# Side-chain changes in a nanobody against a DUF4124 protein

The target is a DUF4124 domain-containing protein from *Comamonas kerstersii*.

Target sequence: MQAAPETSAPDQDKAREAAQRKAEEDERKKHEARQAEVRRSNCQRARAMQASLQSGALHAYVNEKGERGLMTDAQRQAELQRTQAAIKDNCR

Starting nanobody (both chains numbered sequentially): EVQLVESGGGLVQAGGSLRLSCVASGITDGLYTMAWYRQPPGNERDWVATIFLLSTTYADSVKGRFTVSRDNAKNTLYLQMNSLEPEDTATYYCWDVDSDIWGQGTLVTVSS

A model of the two together, with the target as the first chain:
Amino acid sequence: MQAAPETSAPDQDKAREAAQRKAEEDERKKHEARQAEVRRSNCQRARAMQASLQSGALHAYVNEKGERGLMTDAQRQAELQRTQAAIKDNCR
Amino acid sequence: EVQLVESGGGLVQAGGSLRLSCVASGITDGLYTMAWYRQPPGNERDWVATIFLLSTTYADSVKGRFTVSRDNAKNTLYLQMNSLEPEDTATYYCWDVDSDIWGQGTLVTVSS
């Protein structure tokens, strides 16, 4: 009477599936880490810009034609809104 | 004051890609408004793209093909150029708009 089980093809399939799940988990973690780093960098830059715009500092600005000028009050308010949106999206 | 040095230019075939770098040194605490310009041979300098902190704006001729990004840790501004065409041949310049400082330029030649 044979009592000891032998390794079969289904056991190798389970090992292969487990390795695939680990590889997918490792890649997901790397992707999440890269995204978190990007969000942190964006958050720091957005907060620095918010402080500069709120301070009233003079800023150069380039319009859609590539022409340099000083940032107007309207452009300042528009950039503050974009900056606040960036903070909401990246500083959580 | 800030100092800007572009690099990454070279010869590339049409349809190819190239990434330019603009490394800032010296006083780099600002760098809020930066731009890429290019000067085709025998022509005036043309605007390519502007980055204002996180907002990017592109000339129509490069939209969808060129992307500006930056790396705060390296004080480096990048220009990723994809689907290059012979008319993209030019010397590319990085400009810190706040201080009005230009880099020396890097030549990009796109062959057909």

All structures and binding effects described here come from computation rather than experiment.

## 1. L54→N

Predicted binding was weaker with L54→N than in the parent, the best design so far and here the starting nanobody. This CDR2 leucine had only grazed target helix residues N42 and A86, and the mutant could not be docked reliably. A polar amide may suit that spot less than a hydrocarbon, although such light contacts explain little.

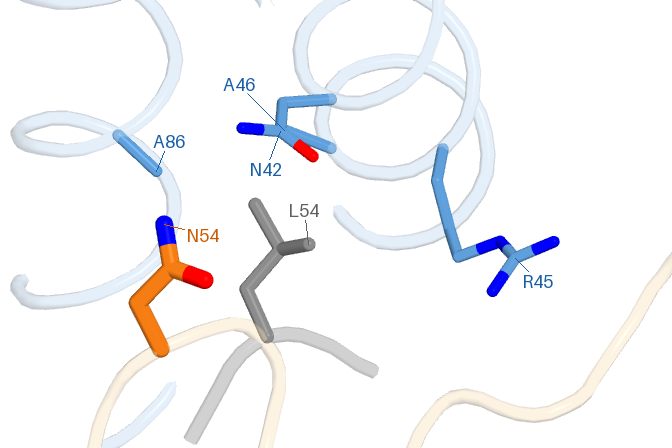
L54→N near target N42, R45, A46 and A86, with the old side chain gray, the new one orange and target residues blue. These views use one predicted model apiece and draw its polar contacts as dashes; the text follows the consensus of the predictions, so the two can differ.

## 2. F52→P + S55→P + D98→E

F52→P + S55→P + D98→E reduced predicted binding. In the parent's CDR2, F52 lay against target M49, Y61, M71 and E79, and S55 hydrogen-bonded to E79. D98, in CDR3, made a backbone hydrogen bond with target R68. No dependable binding mode emerged, perhaps because the prolines removed a ring and a hydroxyl while constraining the loop.

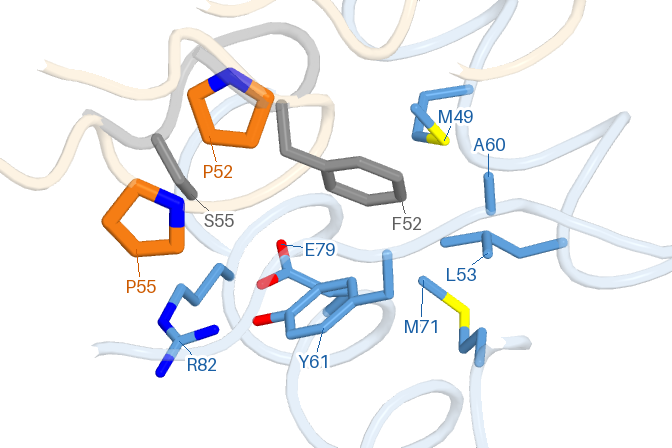
F52→P and S55→P overlaid on the parent's pose, near target M49, Y61, M71 and E79.

## 3. F52→W + L53→G + D98→I

The F52→W + L53→G + D98→I mutant was less likely to bind, by the model. Binder L53 had rested on target helix residues R45, A46 and M49, which glycine has no side chain to cover, and tryptophan may have crowded the F52 site. The mutant's placement was uncertain, and the individual effects could not be separated.

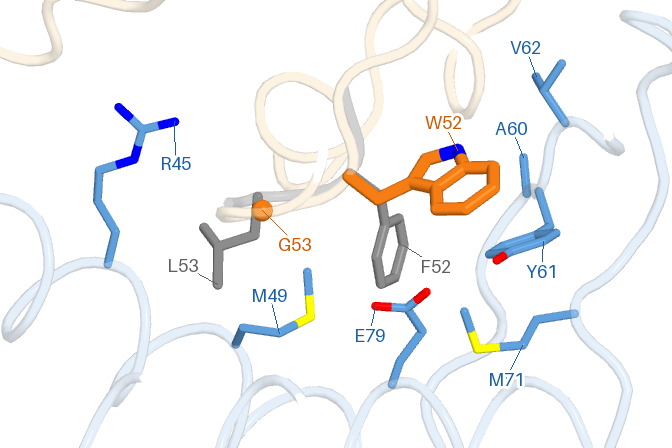
F52→W and L53→G superposed on the parent's pose, with target R45, M49, Y61 and M71.

## 4. L54→H

With L54→H, the nanobody was predicted to bind more weakly and had no trustworthy pose. Histidine, like asparagine, put polar atoms where leucine had brushed target N42 and A86. Together the two mutants suggested a preference for a nonpolar side chain here.

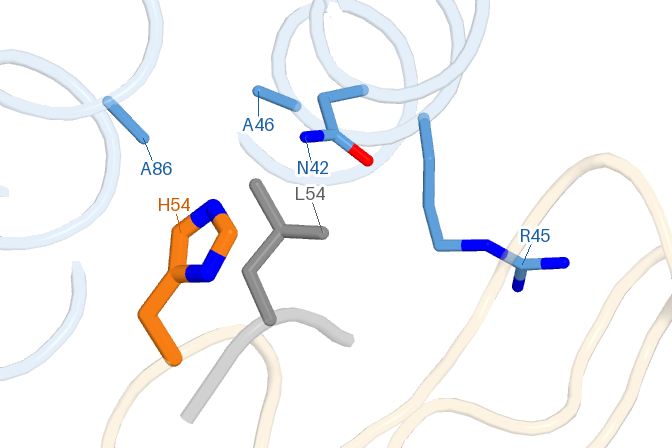
L54→H beside target N42, R45, A46 and A86.

## 5. F52→I + L54→M + D98→V

The modelled interface deteriorated with F52→I + L54→M + D98→V, and the new contacts could not be assigned. Methionine kept position 54 nonpolar, but isoleucine lacks the flat ring that F52 had set among target M49, Y61 and M71. That loss is one plausible cause, though either other substitution could have contributed.

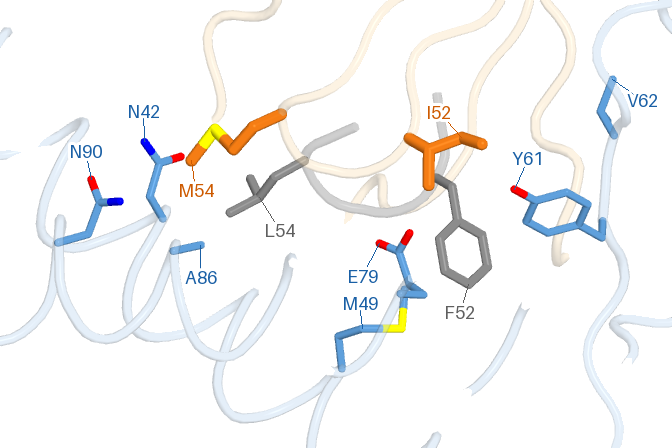
F52→I and L54→M with target N42, M49, Y61, E79 and A86.

## 6. I51→L + S55→K + D98→L

Predicted binding fell with I51→L + S55→K + D98→L. Binder I51, in CDR2, had no persistent target contact, so any effect there was probably indirect. Lysine might have paired with target E79, but it is much longer than the serine that bonded there and brings positive charge near target R82. Without a reliable pose, the cause remained open.

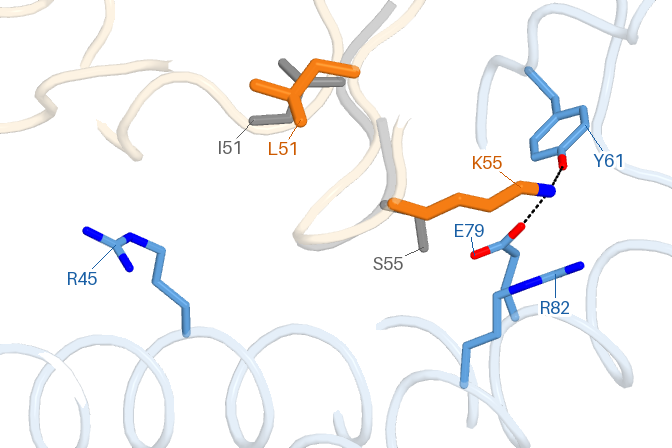
S55→K and I51→L with target R45, Y61, E79 and R82.

## 7. Y32→L

Y32→L weakened predicted binding. The CDR1 tyrosine had leaned on target M49 and H59, whereas the leucine mutant found no convincing position on the target. Leucine is hydrophobic but shorter and not flat, so an aromatic face may matter here.

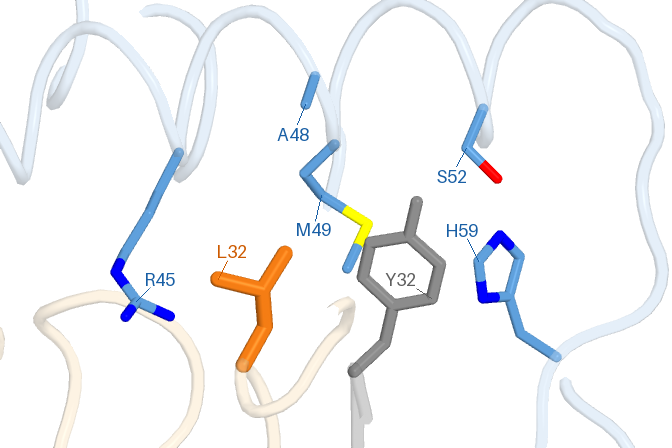
Y32→L near target R45, M49 and H59.

## 8. L53→F + L54→N + D98→F

L53→F + L54→N + D98→F was predicted to bind more weakly, with no well-defined pose. Phenylalanine added bulk where binder L53 met target R45, A46 and M49, and another replaced the charged D98 beside target R68. Since L54→N had been unfavorable alone, the result said little about either ring.

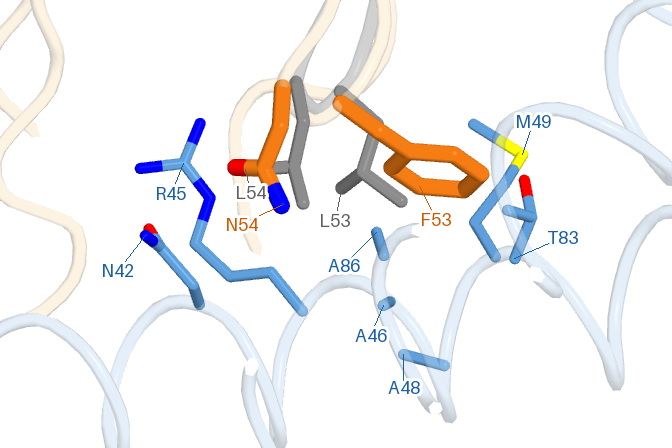
L53→F and L54→N placed on the parent's pose, near target N42, R45, A46 and M49.

## 9. Y32→I + L54→N + S55→L

By the model, Y32→I + L54→N + S55→L made binding less likely. The mutant lacked the ring that had met target M49 and H59 and the hydroxyl that had bonded to target E79, and it again carried N54. Any of these could have accounted for its uncertain docking.

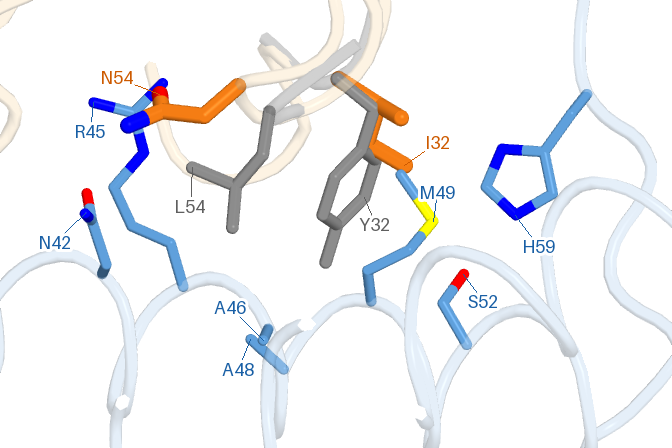
L54→N and Y32→I overlaid on the parent's pose, with target N42, M49, H59 and their neighbors.

## 10. S55→V

Predicted binding was essentially unchanged by S55→V. The hydrogen bond to target E79 disappeared, and valine instead lay against target M49 with the nanobody docked differently. Nonpolar contact may have compensated, but the altered pose did not show that valine fits the original site. The starting design remained the parent.

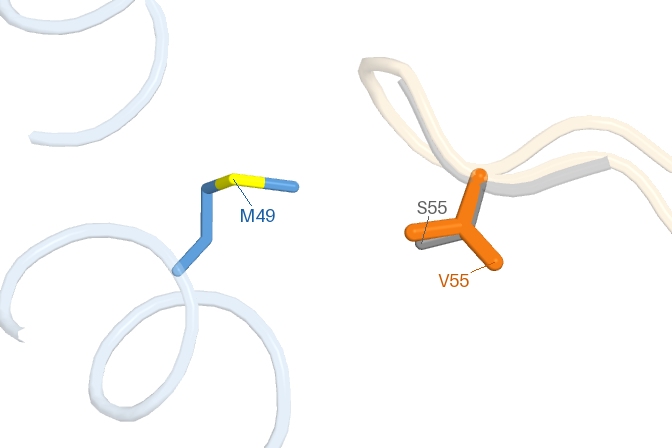
S55→V beside target M49, with the parent superposed on the new pose.

## 11. T57→Y

T57→Y made predicted binding much stronger. The CDR2 threonine had no consistent target contact, and the tyrosine only skimmed target Y61. Elsewhere, binder F52 gained contact with target A60, and binder L53 with target H59. The ring may have helped seat the whole loop, since its own light contact hardly explained so large a gain. This mutant became the parent.

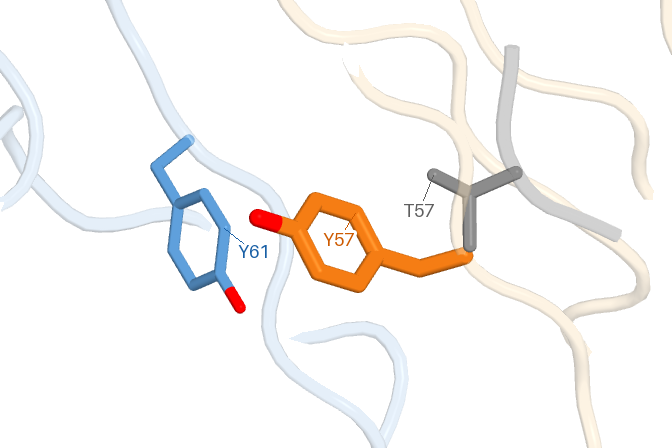
T57→Y next to target Y61.

## 12. T33→N + L54→F + D98→N

The modelled interface improved with T33→N + L54→F + D98→N, and all three were carried forward. In this parent, L54 lay against target M49, R82 and T83, with a backbone hydrogen bond to E79. F54 instead covered target N42, A46 and A86, where small alanines plausibly leave room for a nonpolar ring.

In CDR1, N33 kept threonine's hydrogen bond to the target A60 backbone but not its packing there. N98 only grazed that alanine, losing the hydrogen bond D98 had made to its backbone. Binder Y32 traded contact with target R45 for a hydrogen bond to H59, and binder F52 shifted from target A60 to M49. No single substitution could be credited.

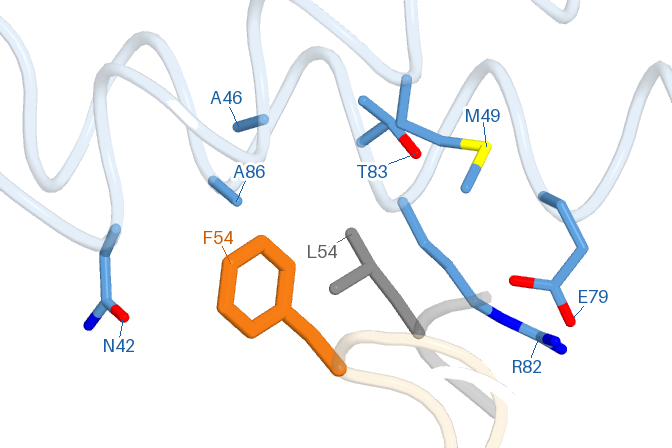
L54→F among target N42, A46, M49, E79, R82, T83 and A86.

## 13. T50→F + L53→G + T56→E + W95→F

T50→F + L53→G + T56→E + W95→F strengthened predicted binding and became the next parent. In CDR2, T50 had touched target V62, while F50 reached both V62 and Y61, a strand surface well suited to a hydrophobic ring. G53 kept only a trace of leucine's contact with target M49, and position 56 had no lasting contact before or after. In CDR3, F95 lay against target R68 as tryptophan had.

Binder F52 also gained target L53, F54 gained target R45, and Y57 settled against target E79 while losing a hydrogen bond to R82. Glycine may have let the neighboring rings fit more closely, but its role was not isolated, and it had also appeared in the weaker third mutant.

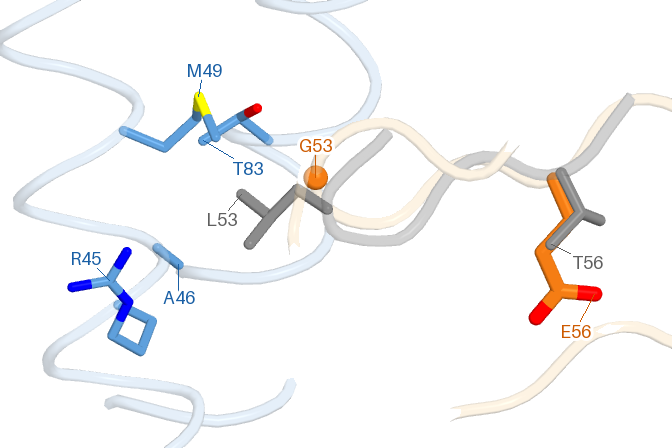
L53→G and T56→E with target R45, A46, M49 and T83.

## 14. Y32→W

Y32→W left predicted binding about the same, so tyrosine was retained. Both rings rested against target R45, although binder Y57 lost its packing against target E79. Either aromatic face can lie along an arginine, which would fit both this tolerance and the earlier loss with leucine.

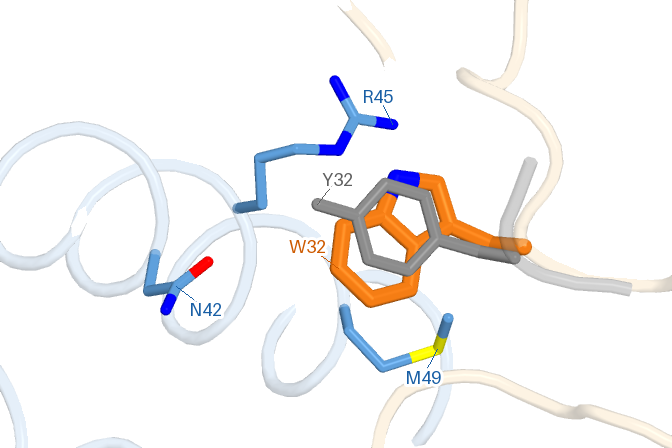
Y32→W near target N42, R45 and M49.

## 15. Y32→L + F54→P + S55→D + F95→Q

Predicted binding was sharply reduced by Y32→L + F54→P + S55→D + F95→Q, and no credible pose remained. The mutant gave up the rings that had met target R45 (Y32), N42, R45, A46 and A86 (F54), and R68 (F95). Aspartate also put a negative charge where serine had bonded to the acidic target E79. Lost packing and repulsion may have added together.

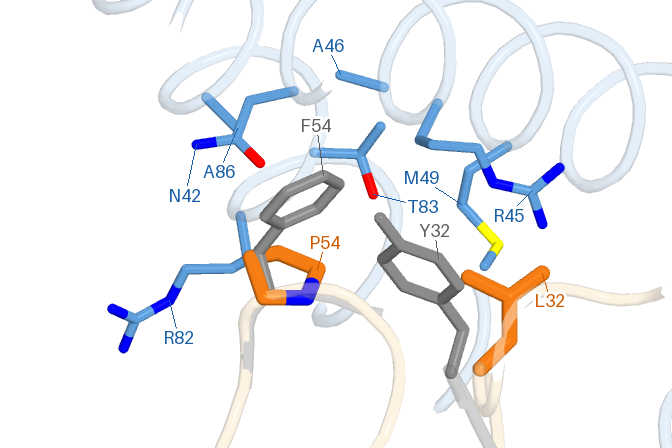
F54→P and Y32→L superposed on the parent's pose, near target N42, R45, A46 and A86.

## 16. D29→S + F54→L + F95→W

The D29→S + F54→L + F95→W mutant was predicted to bind more weakly. Position 29, in CDR1, still grazed target R45, though without its complementary charge, and position 95 still met target R68. L54 retained target N42 and A86 but lost R45 and A46, while binder Y57 switched a hydrogen bond from target Y61 to R82. Reduced helix coverage is a likely but unproven contributor.

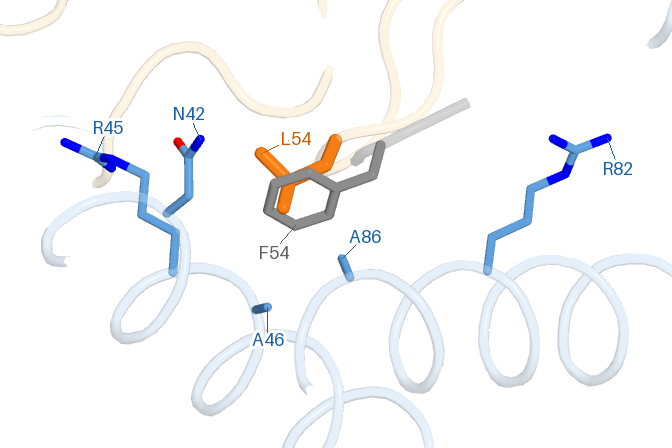
F54→L with target N42, R45, A46, R82 and A86.

## 17. S55→M

With S55→M, the modelled interface deteriorated. Methionine lay against target R82 but could not replace serine's hydrogen bond to E79. Binder Y57 also turned to R82, giving up its hydrogen bond to target Y61 and its packing on E79. This pose seemed to favor a small hydroxyl at 55; valine had been tolerated only in another pose and parent.

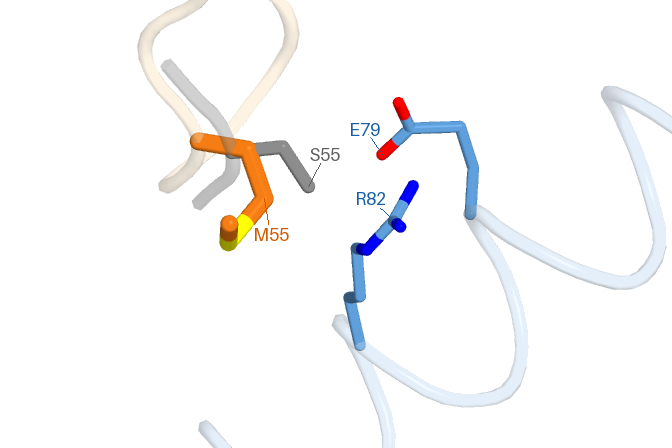
S55→M near target E79 and R82.

## 18. D29→S + F50→T + F52→L + F54→L

D29→S + F50→T + F52→L + F54→L left predicted binding far weaker. T50 only brushed target V62 and lost Y61. Binder L52 met target L58 and E79, abandoning M49, L53, Y61 and M71, and binder L54 kept only target R45. S29 drifted from target R45 toward S52 and A57.

The hydrogen bonds from binder S55 and Y57 to target E79 vanished, as did that from Y57 to target Y61. Framework R70 also came near the like-charged target R45. The three CDR2 phenylalanines had probably helped hold these polar groups in register.

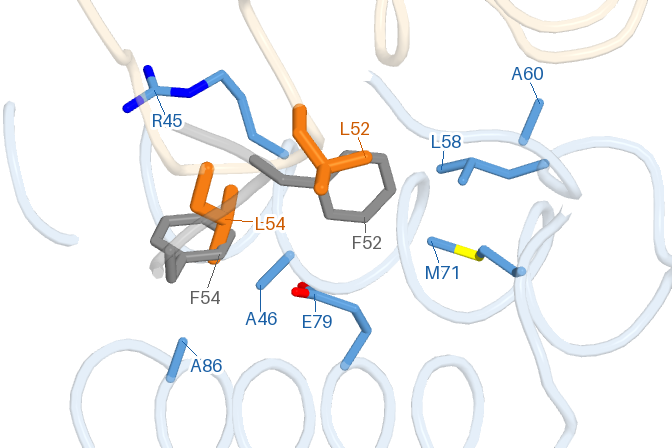
F52→L and F54→L with target R45, L58, M71, E79 and A86.

## The best design and what the target favors

The best design was mutant 13, carrying T33→N + T50→F + L53→G + L54→F + T56→E + T57→Y + W95→F + D98→N. It was predicted to bind far more tightly than the start, with a confidently modelled interface.

Final nanobody: EVQLVESGGGLVQAGGSLRLSCVASGITDGLYNMAWYRQPPGNERDWVAFIFGFSEYYADSVKGRFTVSRDNAKNTLYLQMNSLEPEDTATYYCFDVNSDIWGQGTLVTVSS

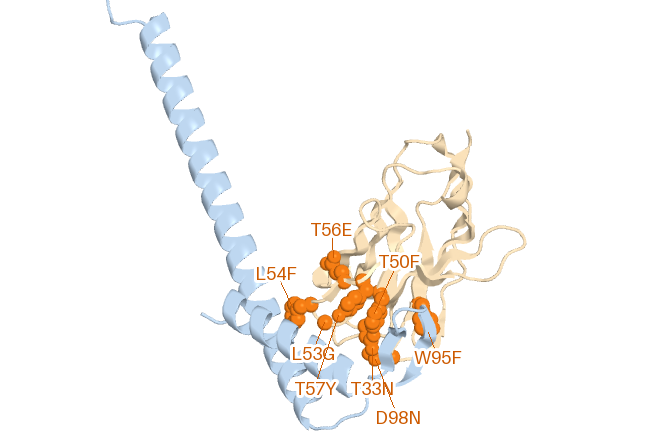
The whole final complex, with the target pale blue, the binder pale orange and side chains differing from the start as orange spheres.

The predictions favored an aromatic CDR2 spanning the target's helices and strands. Binder F50 covered target Y61 and V62; F52 met target M49, L53, Y61, M71 and E79; and F54 covered target N42, R45, A46 and A86. Evidence for these rings came from combined substitutions. Tyrosine at 57 gave the only isolated gain and ultimately hydrogen-bonded to target Y61 and E79, with the small S55 also bonding to E79.

Around this core, the models favored aromatic residues at binder 32 and 95, against target R45 and R68. Binder N33 and framework Y37 bonded to the target backbone at A60 and G66. Binder V97 covered target A60, Y61 and V62 and, like N98, made a backbone hydrogen bond with target R68.

The predictions argued against asparagine or histidine at binder 54, leucine at 32 and methionine at 55. Less directly, they discouraged prolines in CDR2, an acidic side chain facing target E79, and removing several interface rings at once.